# Editing a minibinder against a VapC family toxin

Our target was a type II toxin-antitoxin system VapC family toxin from Gammaproteobacteria.

Target sequence: MILVDTSVWIDHLRYGDEFFQALLRENICIHPMVIGELACGNLHNRNQLIKLWNGLPSVVVASHEEVMIFLSRNNLAGKGIGYIDAHLLASAIIETDTLLWTVDKRLAEVADSFNLLYDLKYHYGT

Starting binder: SRRRRLAAARRRFRRFRRRWRNADNSELEAIERDLILLILSLQNLDPRSRPRTRSALQRALRLVRRARRSGGGRFPERFEEVFRAYAKAVAAA

In silico complex, binder last:
Amino acid sequence: MILVDTSVWIDHLRYGDEFFQALLRENICIHPMVIGELACGNLHNRNQLIKLWNGLPSVVVASHEEVMIFLSRNNLAGKGIGYIDAHLLASAIIETDTLLWTVDKRLAEVADSFNLLYDLKYHYGT
Amino acid sequence: SRRRRLAAARRRFRRFRRRWRNADNSELEAIERDLILLILSLQNLDPRSRPRTRSALQRALRLVRRARRSGGGRFPERFEEVFRAYAKAVAAA
């Protein structure tokens, strides 16, 4: 599965139908905190988008306490990632065969260090 | 010490097995949380053992989640193999 972060959703919401075609080609999932973060924004077609996101496969959500332990034990403080980013990484680590799709350079560097980074070029041709 | 870490990991496994034997859904939920914490702590392991140990713990997590959906179940024999591999990896770190 490919876990899609907020940065990728925002980019594709601005540029339209190409994202839909990527969805049809890939087995994507979404994190509940990403849904919440996107819902804080100014959404065109809000009801349709929320229905779409709620219909996608979800991932195991680590608790707040588990994410705090994850940050500490992996020395992730000061890496330039936020709390929702830490949740995404924790969920991708817990799930089998799940990679993180992000355009955020700092999150991508951390995800790559765990071998969790989705490379669109590498996976696009399957 | 390696010996002390190995003994601690073995005690954790025996506690897991004891908790599972008559587990209801609340105890299976607690076991699931403990497995998640183990998976999230893999960077403390020898880098060479991390991928195999992660895969084994992820398999154990799927078994717990399946047991929760079905309202319980027998302790899977594969859990012993998973925890033995994990205990060795933790002891080596």
């Amino acid at each position: 599965m490919i876990l899609v972060d907020t940065s990728v959703w925002i980019d594709h919401l601005r540029y339209g139908d190409e994202f839909f075609q990527a969805l049809l080609r890939e087995n994507i999932c979404i994190h509940p905190m990403v849904i919440g973060e996107l819902a804080c924004g100014n959404l065109h077609n809000r009801n349709q988008l929320i229905k779409l996101w709620n219909g996608l496969p979800s991932v195991v959500v680590a608790s707040h306490e588990e994410v705090m332990i994850f940050l500490s034990r992996n020395n992730l403080a000061g890496k330039g990632i936020g709390y929702i980013d830490a949740h995404l990484l924790a969920s991708a680590i817990i799930e089998t065969d799940t990679l993180l799709w992000t355009v955020d350079k700092r999150l991508a560097e951390v995800a790559d260090s765990f071998n969790l980074l989705y490379d669109l070029k590498y996976h696009y041709g399957t | 010490s390696r010996r002390r870490r190995l003994a601690a990991a073995r005690r954790r496994f025996r506690r897991f097995r004891r908790r599972w034997r008559n587990a209801d859904n609340s105890e299976l939920e607690a076991i699931e949380r403990d497995l998640i914490l183990l998976i999230l702590s893999l960077q403390n392991l020898d880098p060479r053992s991390r991928p195999r140990t992660r895969s084994a713990l992820q398999r154990a997590l799927r078994l717990v989640r399946r047991a929760r959906r079905s309202g319980g179940g027998r302790f899977p024999e594969r859990f012993e193999e998973v925890f033995r591999a994990y205990a060795k990896a933790v002891a080596a770190a």

Every structure and outcome here was computed by a predictive model, and none was confirmed by experiment.

## Around target I93 and I94

Let's begin with Q58N, in binder helix 3, which was predicted to impair binding. The glutamine had hydrogen-bonded to the backbone of target I93 and E95; with asparagine, the model could not place the binder confidently. The amide was still there, but one carbon shorter, so the likely problem was reach.

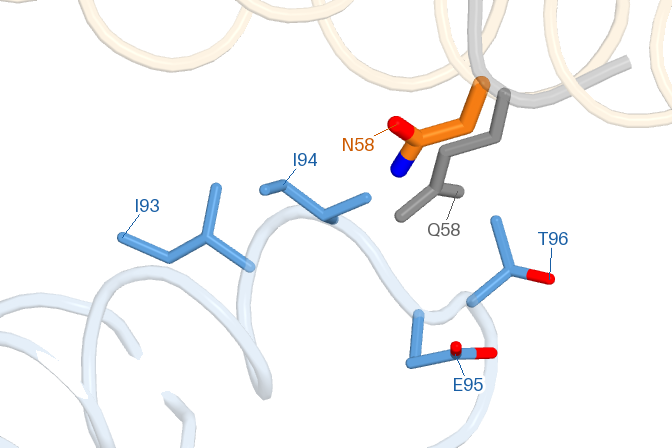
Q58N beside target I93, I94, E95 and T96, with the old side chain gray, the new one orange and target residues blue. Throughout, dashed lines are the polar contacts of just the one model drawn; only those that persist from model to model count as bonds in the text.

L40A, in helix 2, also decreased predicted affinity. The leucine had nestled among target E66, F70, A90, I93 and I94, with a backbone hydrogen bond to target N74. No reliable complex emerged with alanine, whose lone methyl group probably left this largely hydrophobic patch unfilled.

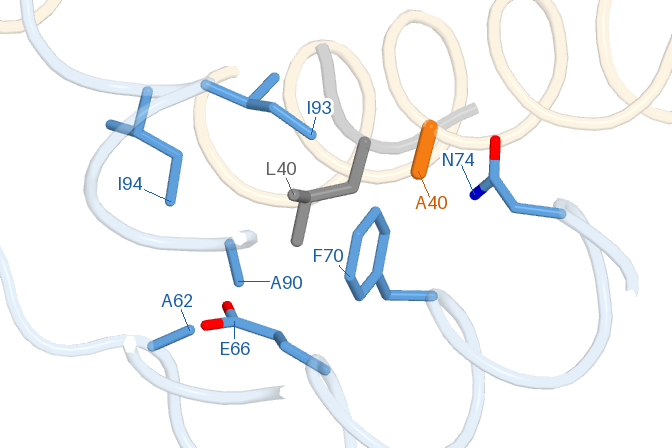
L40A laid onto the earlier pose, among target E66, F70, A90, I93 and I94.

Next door, I39F was predicted to be damaging. Isoleucine had rested against target I93 and I94, and the mutant's placement was uncertain. Phenylalanine is hydrophobic too, so I suspect the size and shape of its ring. The starting design remained our reference, the best so far.

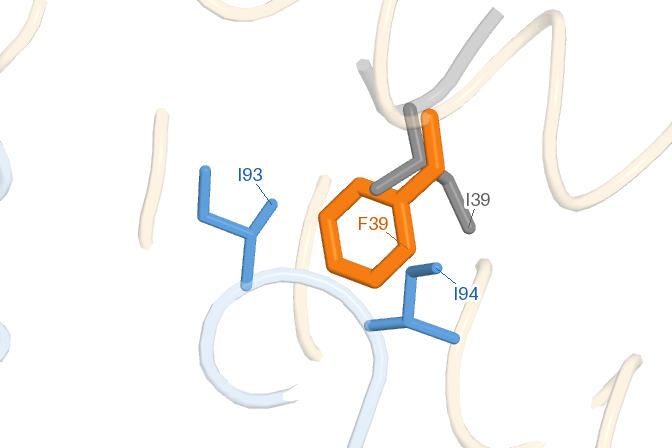
I39F next to target I93 and I94.

## The polar rim and target R73

Q43G, in helix 2, was predicted to improve binding and became the reference. Glutamine had lain against target N74 and F114, whereas glycine only grazed target R73 and N74. Binder S41 switched to a backbone hydrogen bond with target R73, binder R2 approached that arginine despite their like charges, and binder L37 lost contact with target E66. Removing a side chain may have let the helix settle more comfortably.

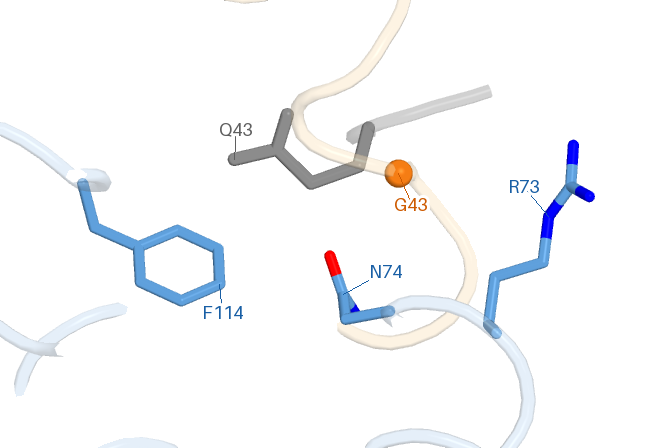
Q43G with target R73, N74 and F114.

The mutant R5H/R50Q/R62L was predicted to be tolerated, scoring about the same, so the reference stood. In helix 1, R5 gave up a salt bridge with target E65 for a histidine that brushed target I69. In helix 3, position 62 lost its hydrogen bond to target T96, while position 50 had no lasting contact either way. Those two polar links appeared dispensable.

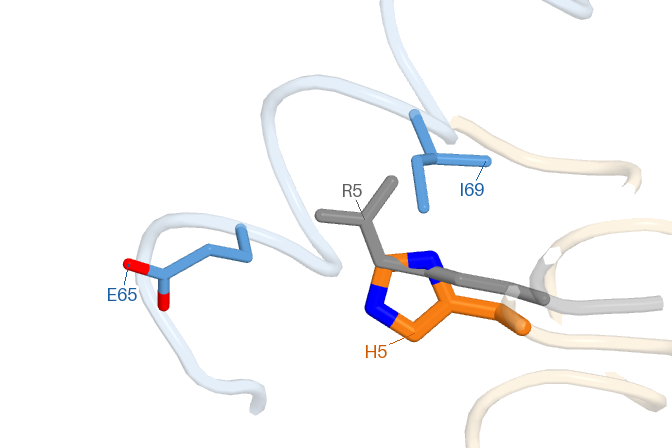
R5H near target E65 and I69.

With E32Q/L37V/N44E/L61H, predicted affinity increased, and all four edits were carried forward. Binder N44 had touched target F114 and made a backbone hydrogen bond to target N74; E44 instead formed a salt bridge with target R73. H61 leaned on target I94, which leucine had scarcely reached, V37 kept the contact with target I69, and position 32 stayed off the interface.

Around them, binder L40 and G43 gained backbone hydrogen bonds to target N74, binder S41 recovered its original bond to target R73, and binder R2 moved away. Offering the target's arginine a negative partner is an appealing explanation, but we cannot credit one edit out of four.

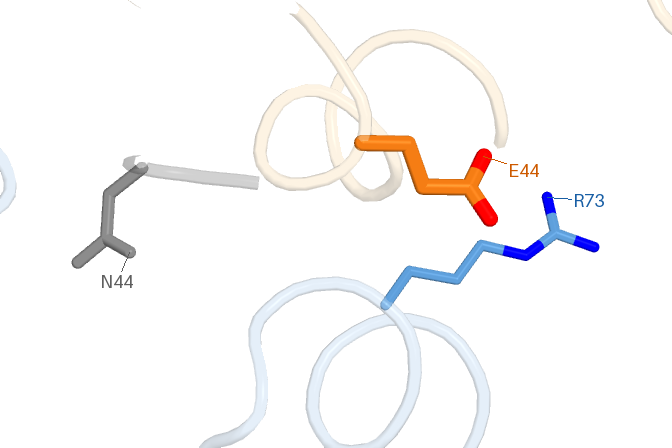
N44E beside target R73, with the old binder laid onto the new pose.

## The acidic pair, target E65 and E66

R33I, in helix 2, was predicted to be severely damaging. The arginine had formed a salt bridge with target E66, and without it the model found no convincing arrangement. Isoleucine offers a carboxylate neither charge nor hydrogen bonds, which plausibly explains the loss.

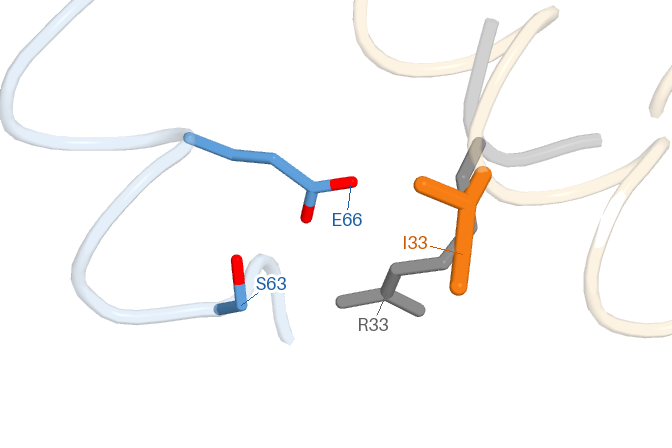
R33I near target S63 and E66.

R33K/V37K/E44F was inferior by the score. K33 kept the positive charge but hardly reached target E66. K37 still touched target I69, adding contact with target E66 and a salt bridge to target E65. F44 gave up the salt bridge to target R73, and binder I39 slipped off target I94. One new charge pair apparently did not repay those losses.

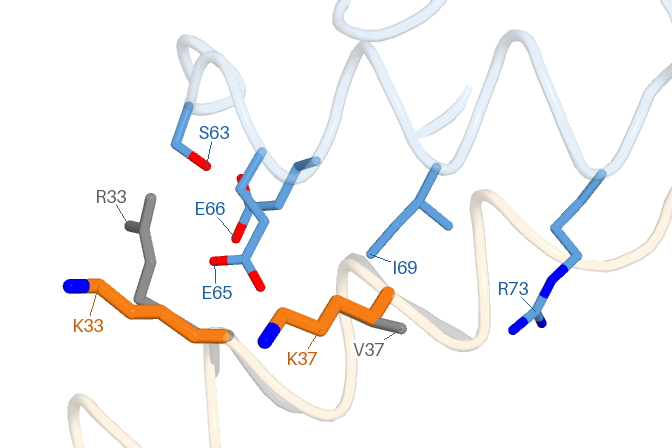
V37K and R33K with target E65, E66, I69 and R73.

## Where helices 2 and 3 meet the target

I39W/R54F/Q58M was much less likely to bind, by the model. In the reference, binder I39 met target I93 and I94, binder R54 touched target L116 and hydrogen-bonded to the backbone of target F114, and binder Q58 bonded to the backbone of target I93 and E95. The mutant had no dependable placement. Crowding by tryptophan, the loss of two hydrogen-bonding side chains, or both could have been responsible.

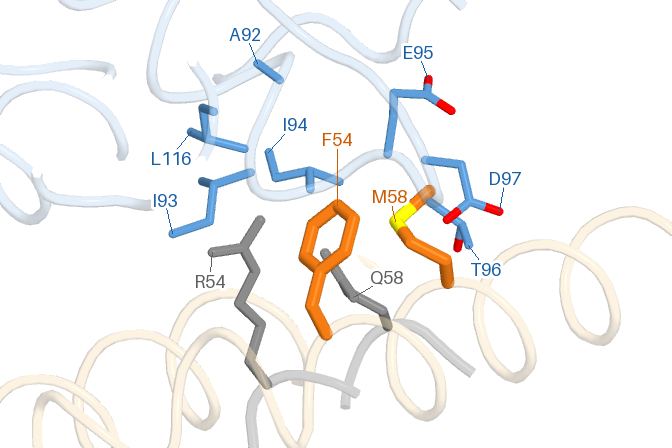
Q58M and R54F laid onto the earlier pose, near target I93, E95 and L116.

Predicted affinity also decreased sharply with I39F/E44L/R54N/R65I. In helix 3, R65 had lain against target V60 and formed a salt bridge with target E95; I65 touched target I94 instead, and the other three edited positions lost steady contact. The binder shifted, picking up contacts with target E65, R73 and L116, while its R33 parted from target E66 and its L40 from target F70 and N74. Notice how the disruption reached residues that had not been edited.

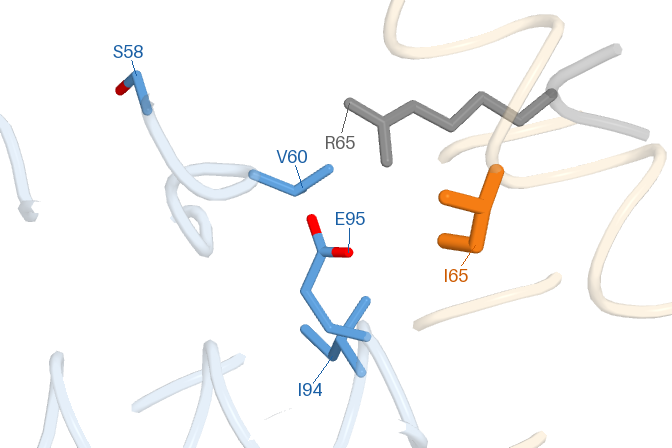
R65I with target V60, I94 and E95.

I39F/L40I/R54I/Q58Y was far inferior by the score, and the model could not settle on a complex. These edits reshaped two binder residues on the hydrophobic patch around target I94 and replaced two that bonded to the target's backbone. I39F had already been unfavorable alone, but its share here could not be separated.

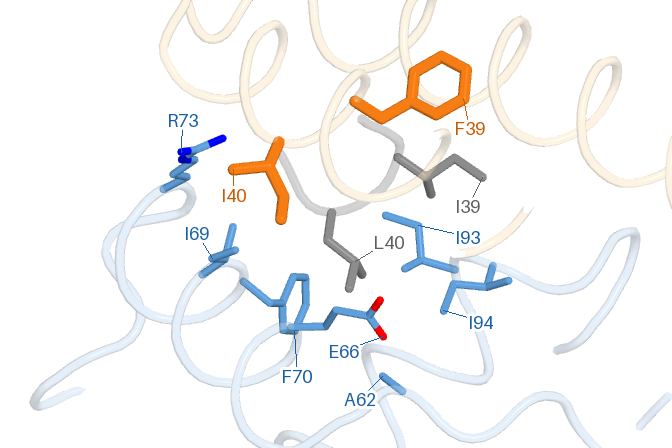
L40I and I39F laid onto the earlier pose, among target E66, F70, I93 and I94.

L40I/S41W/R65M was predicted to impair binding greatly. I40 kept target E66 and F70 but lost target A90, I94 and N74. W41 lay across target I69 and R73 in place of serine's hydrogen bond, and M65 retained target V60 without the salt bridge to target E95. Binder G43, R54 and Q58 each lost a hydrogen bond too. Isoleucine branches closer to the backbone than leucine and may have fitted less well, though it was never tried alone.

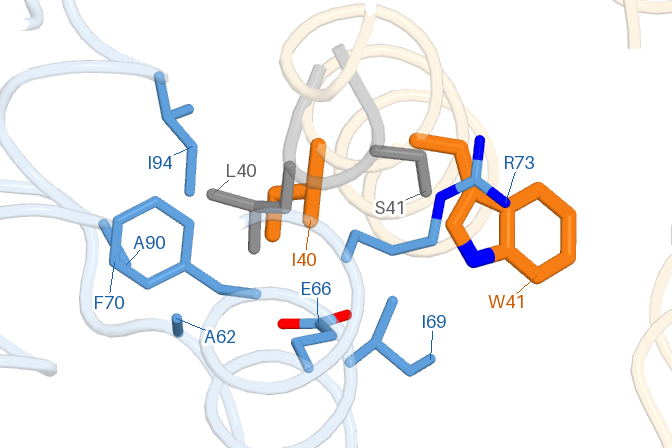
L40I and S41W with target E66, I69, F70, R73, A90 and I94.

The single edit R33Q brought a large decrease in predicted affinity. Glutamine only skimmed target E66, and new contacts from binder S41 to target R73 and binder Q58 to target T96 did not compensate for the salt bridge. Taken with the isoleucine and lysine mutants, this suggested that position 33 needed positive charge, and perhaps arginine's reach as well.

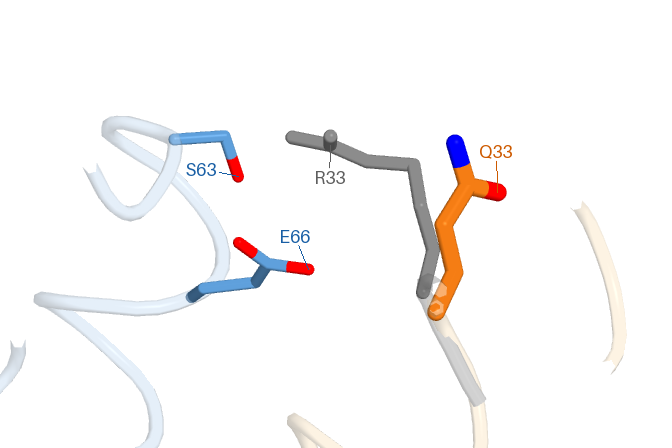
R33Q near target S63 and E66.

L40Y/R62V/R65Y was predicted to be highly damaging, and yielded no trustworthy complex. Binder R62 had only grazed target T96, so I would look first at the other edits. One put a large ring with a hydroxyl where leucine had fitted among target F70, A90 and I94; the other removed the charged partner of target E95.

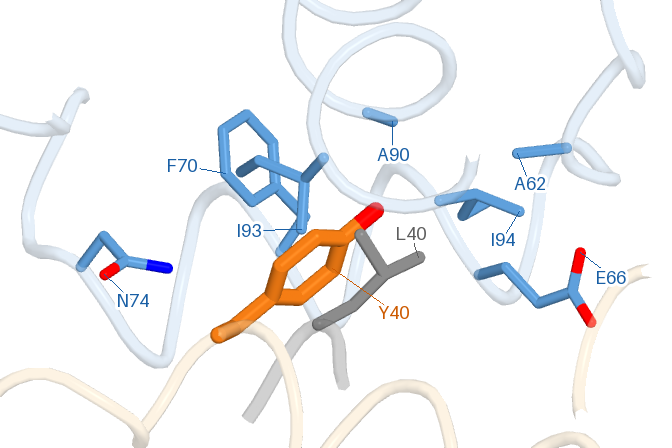
L40Y among target E66, F70, A90, I93 and I94.

## The margins of the interface

P51L, in helix 3, was predicted to be advantageous and joined the reference. Proline had made no steady target contact, and leucine merely brushed target N115. Binder S41 lost its hydrogen bond to target R73, and binder R2 drew near that like charge. These contacts do not explain the gain; replacing proline, which lacks a backbone amide hydrogen, may have steadied the helix.

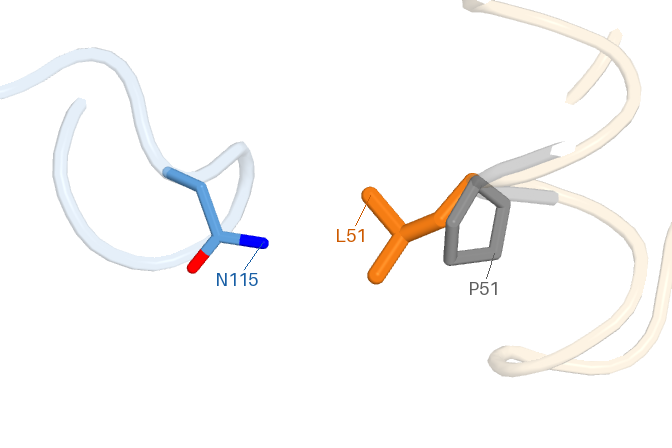
P51L beside target N115.

R5L/R19S/H61F/A93L was less likely to bind, by the model. F61 kept target I94 and added target V60, and binder Q58 gained contact with target T96, but L5 lost the salt bridge to target E65. Binder positions 19 and 93 stayed clear of the target. Since losing that bridge had been tolerated earlier, the cause remained unclear.

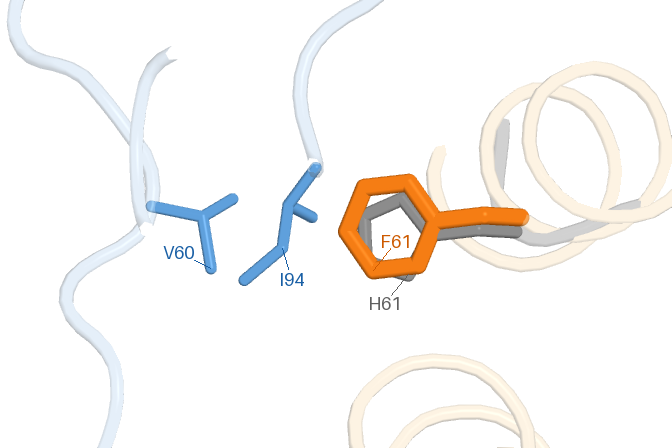
H61F with target V60 and I94.

F79K, in helix 4, was predicted to impair binding severely. The phenylalanine had no regular contact with the target, yet the mutant could not be docked with confidence. Perhaps the ring supported the binder's own fold, a role that a charged lysine would fill poorly.

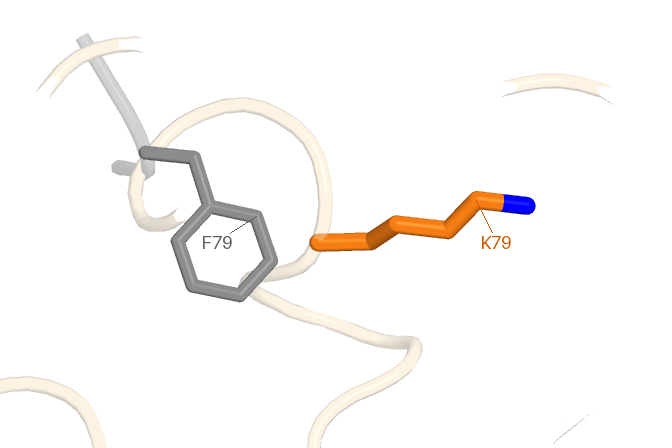
F79K laid onto the earlier pose, with no target residue close enough to draw.

R2Y/R62A/K88R was superior by the score and became the reference. Binder R2 had pressed against the like-charged target R73; Y2 made no steady contact, and binder S41 regained its hydrogen bond to that target arginine. A62 grazed target T96 as its predecessor had, and position 88, in helix 4, remained off the interface. Relief of repulsion is plausible, although no mutant isolated it.

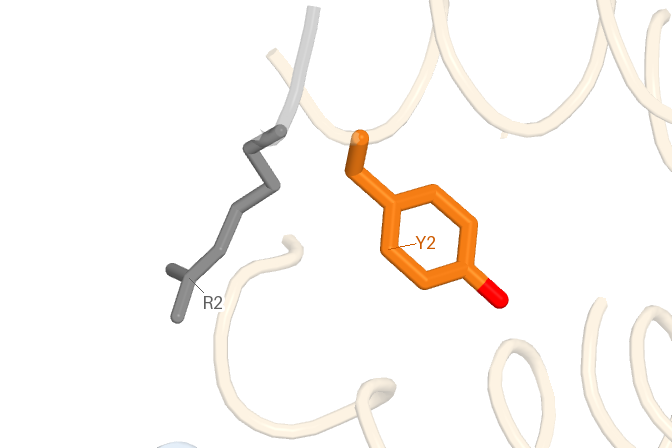
R2Y with the old binder laid onto the new pose and no target residue close enough to draw.

## The interface as a whole

That mutant was the best overall, far superior to the start by the score and with a confidently predicted interface. It carried R2Y/E32Q/L37V/Q43G/N44E/P51L/L61H/R62A/K88R.

Final binder: SYRRRLAAARRRFRRFRRRWRNADNSELEAIQRDLIVLILSLGELDPRSRLRTRSALQRAHALVRRARRSGGGRFPERFEEVFRAYARAVAAA

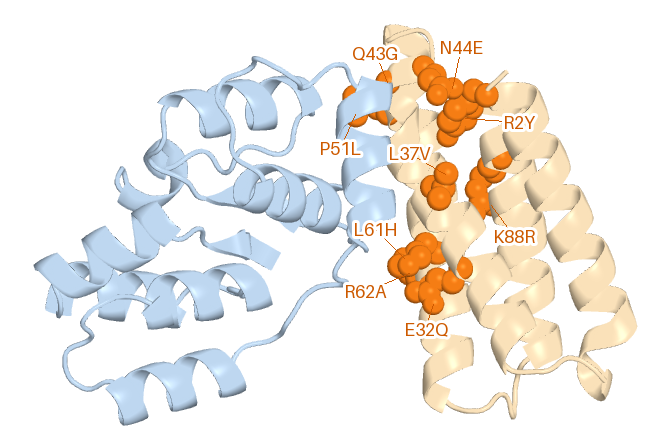
The whole final complex, with the target pale blue, the binder pale orange and side chains that differ from the start as orange spheres.

So what did this target want? At the center, the predictions favored medium-sized aliphatic side chains, binder I36, I39 and L40, on the patch formed by target F70, A90, I93 and I94, with binder V37 on target I69 and binder H61 on target I94.

Around that center, they favored long hydrogen-bond donors, binder R54 and Q58, reaching the target's backbone, and small residues, binder S41 and G43, beside target R73 and N74. They also favored complementary charges: binder E44 facing target R73, and binder R65 facing target E95. Arginine was strongly preferred at binder position 33, although its salt bridge to target E66 was not among the final model's contacts.

The predictions argued against aromatic bulk at binder position 39, replacing L40, shortening Q58, neutralizing R33 or putting a charge in place of F79. More tentatively, they favored freeing helix 3 of its proline at position 51 and removing the positive charge at binder position 2, though binder R5 still ended up near target R73.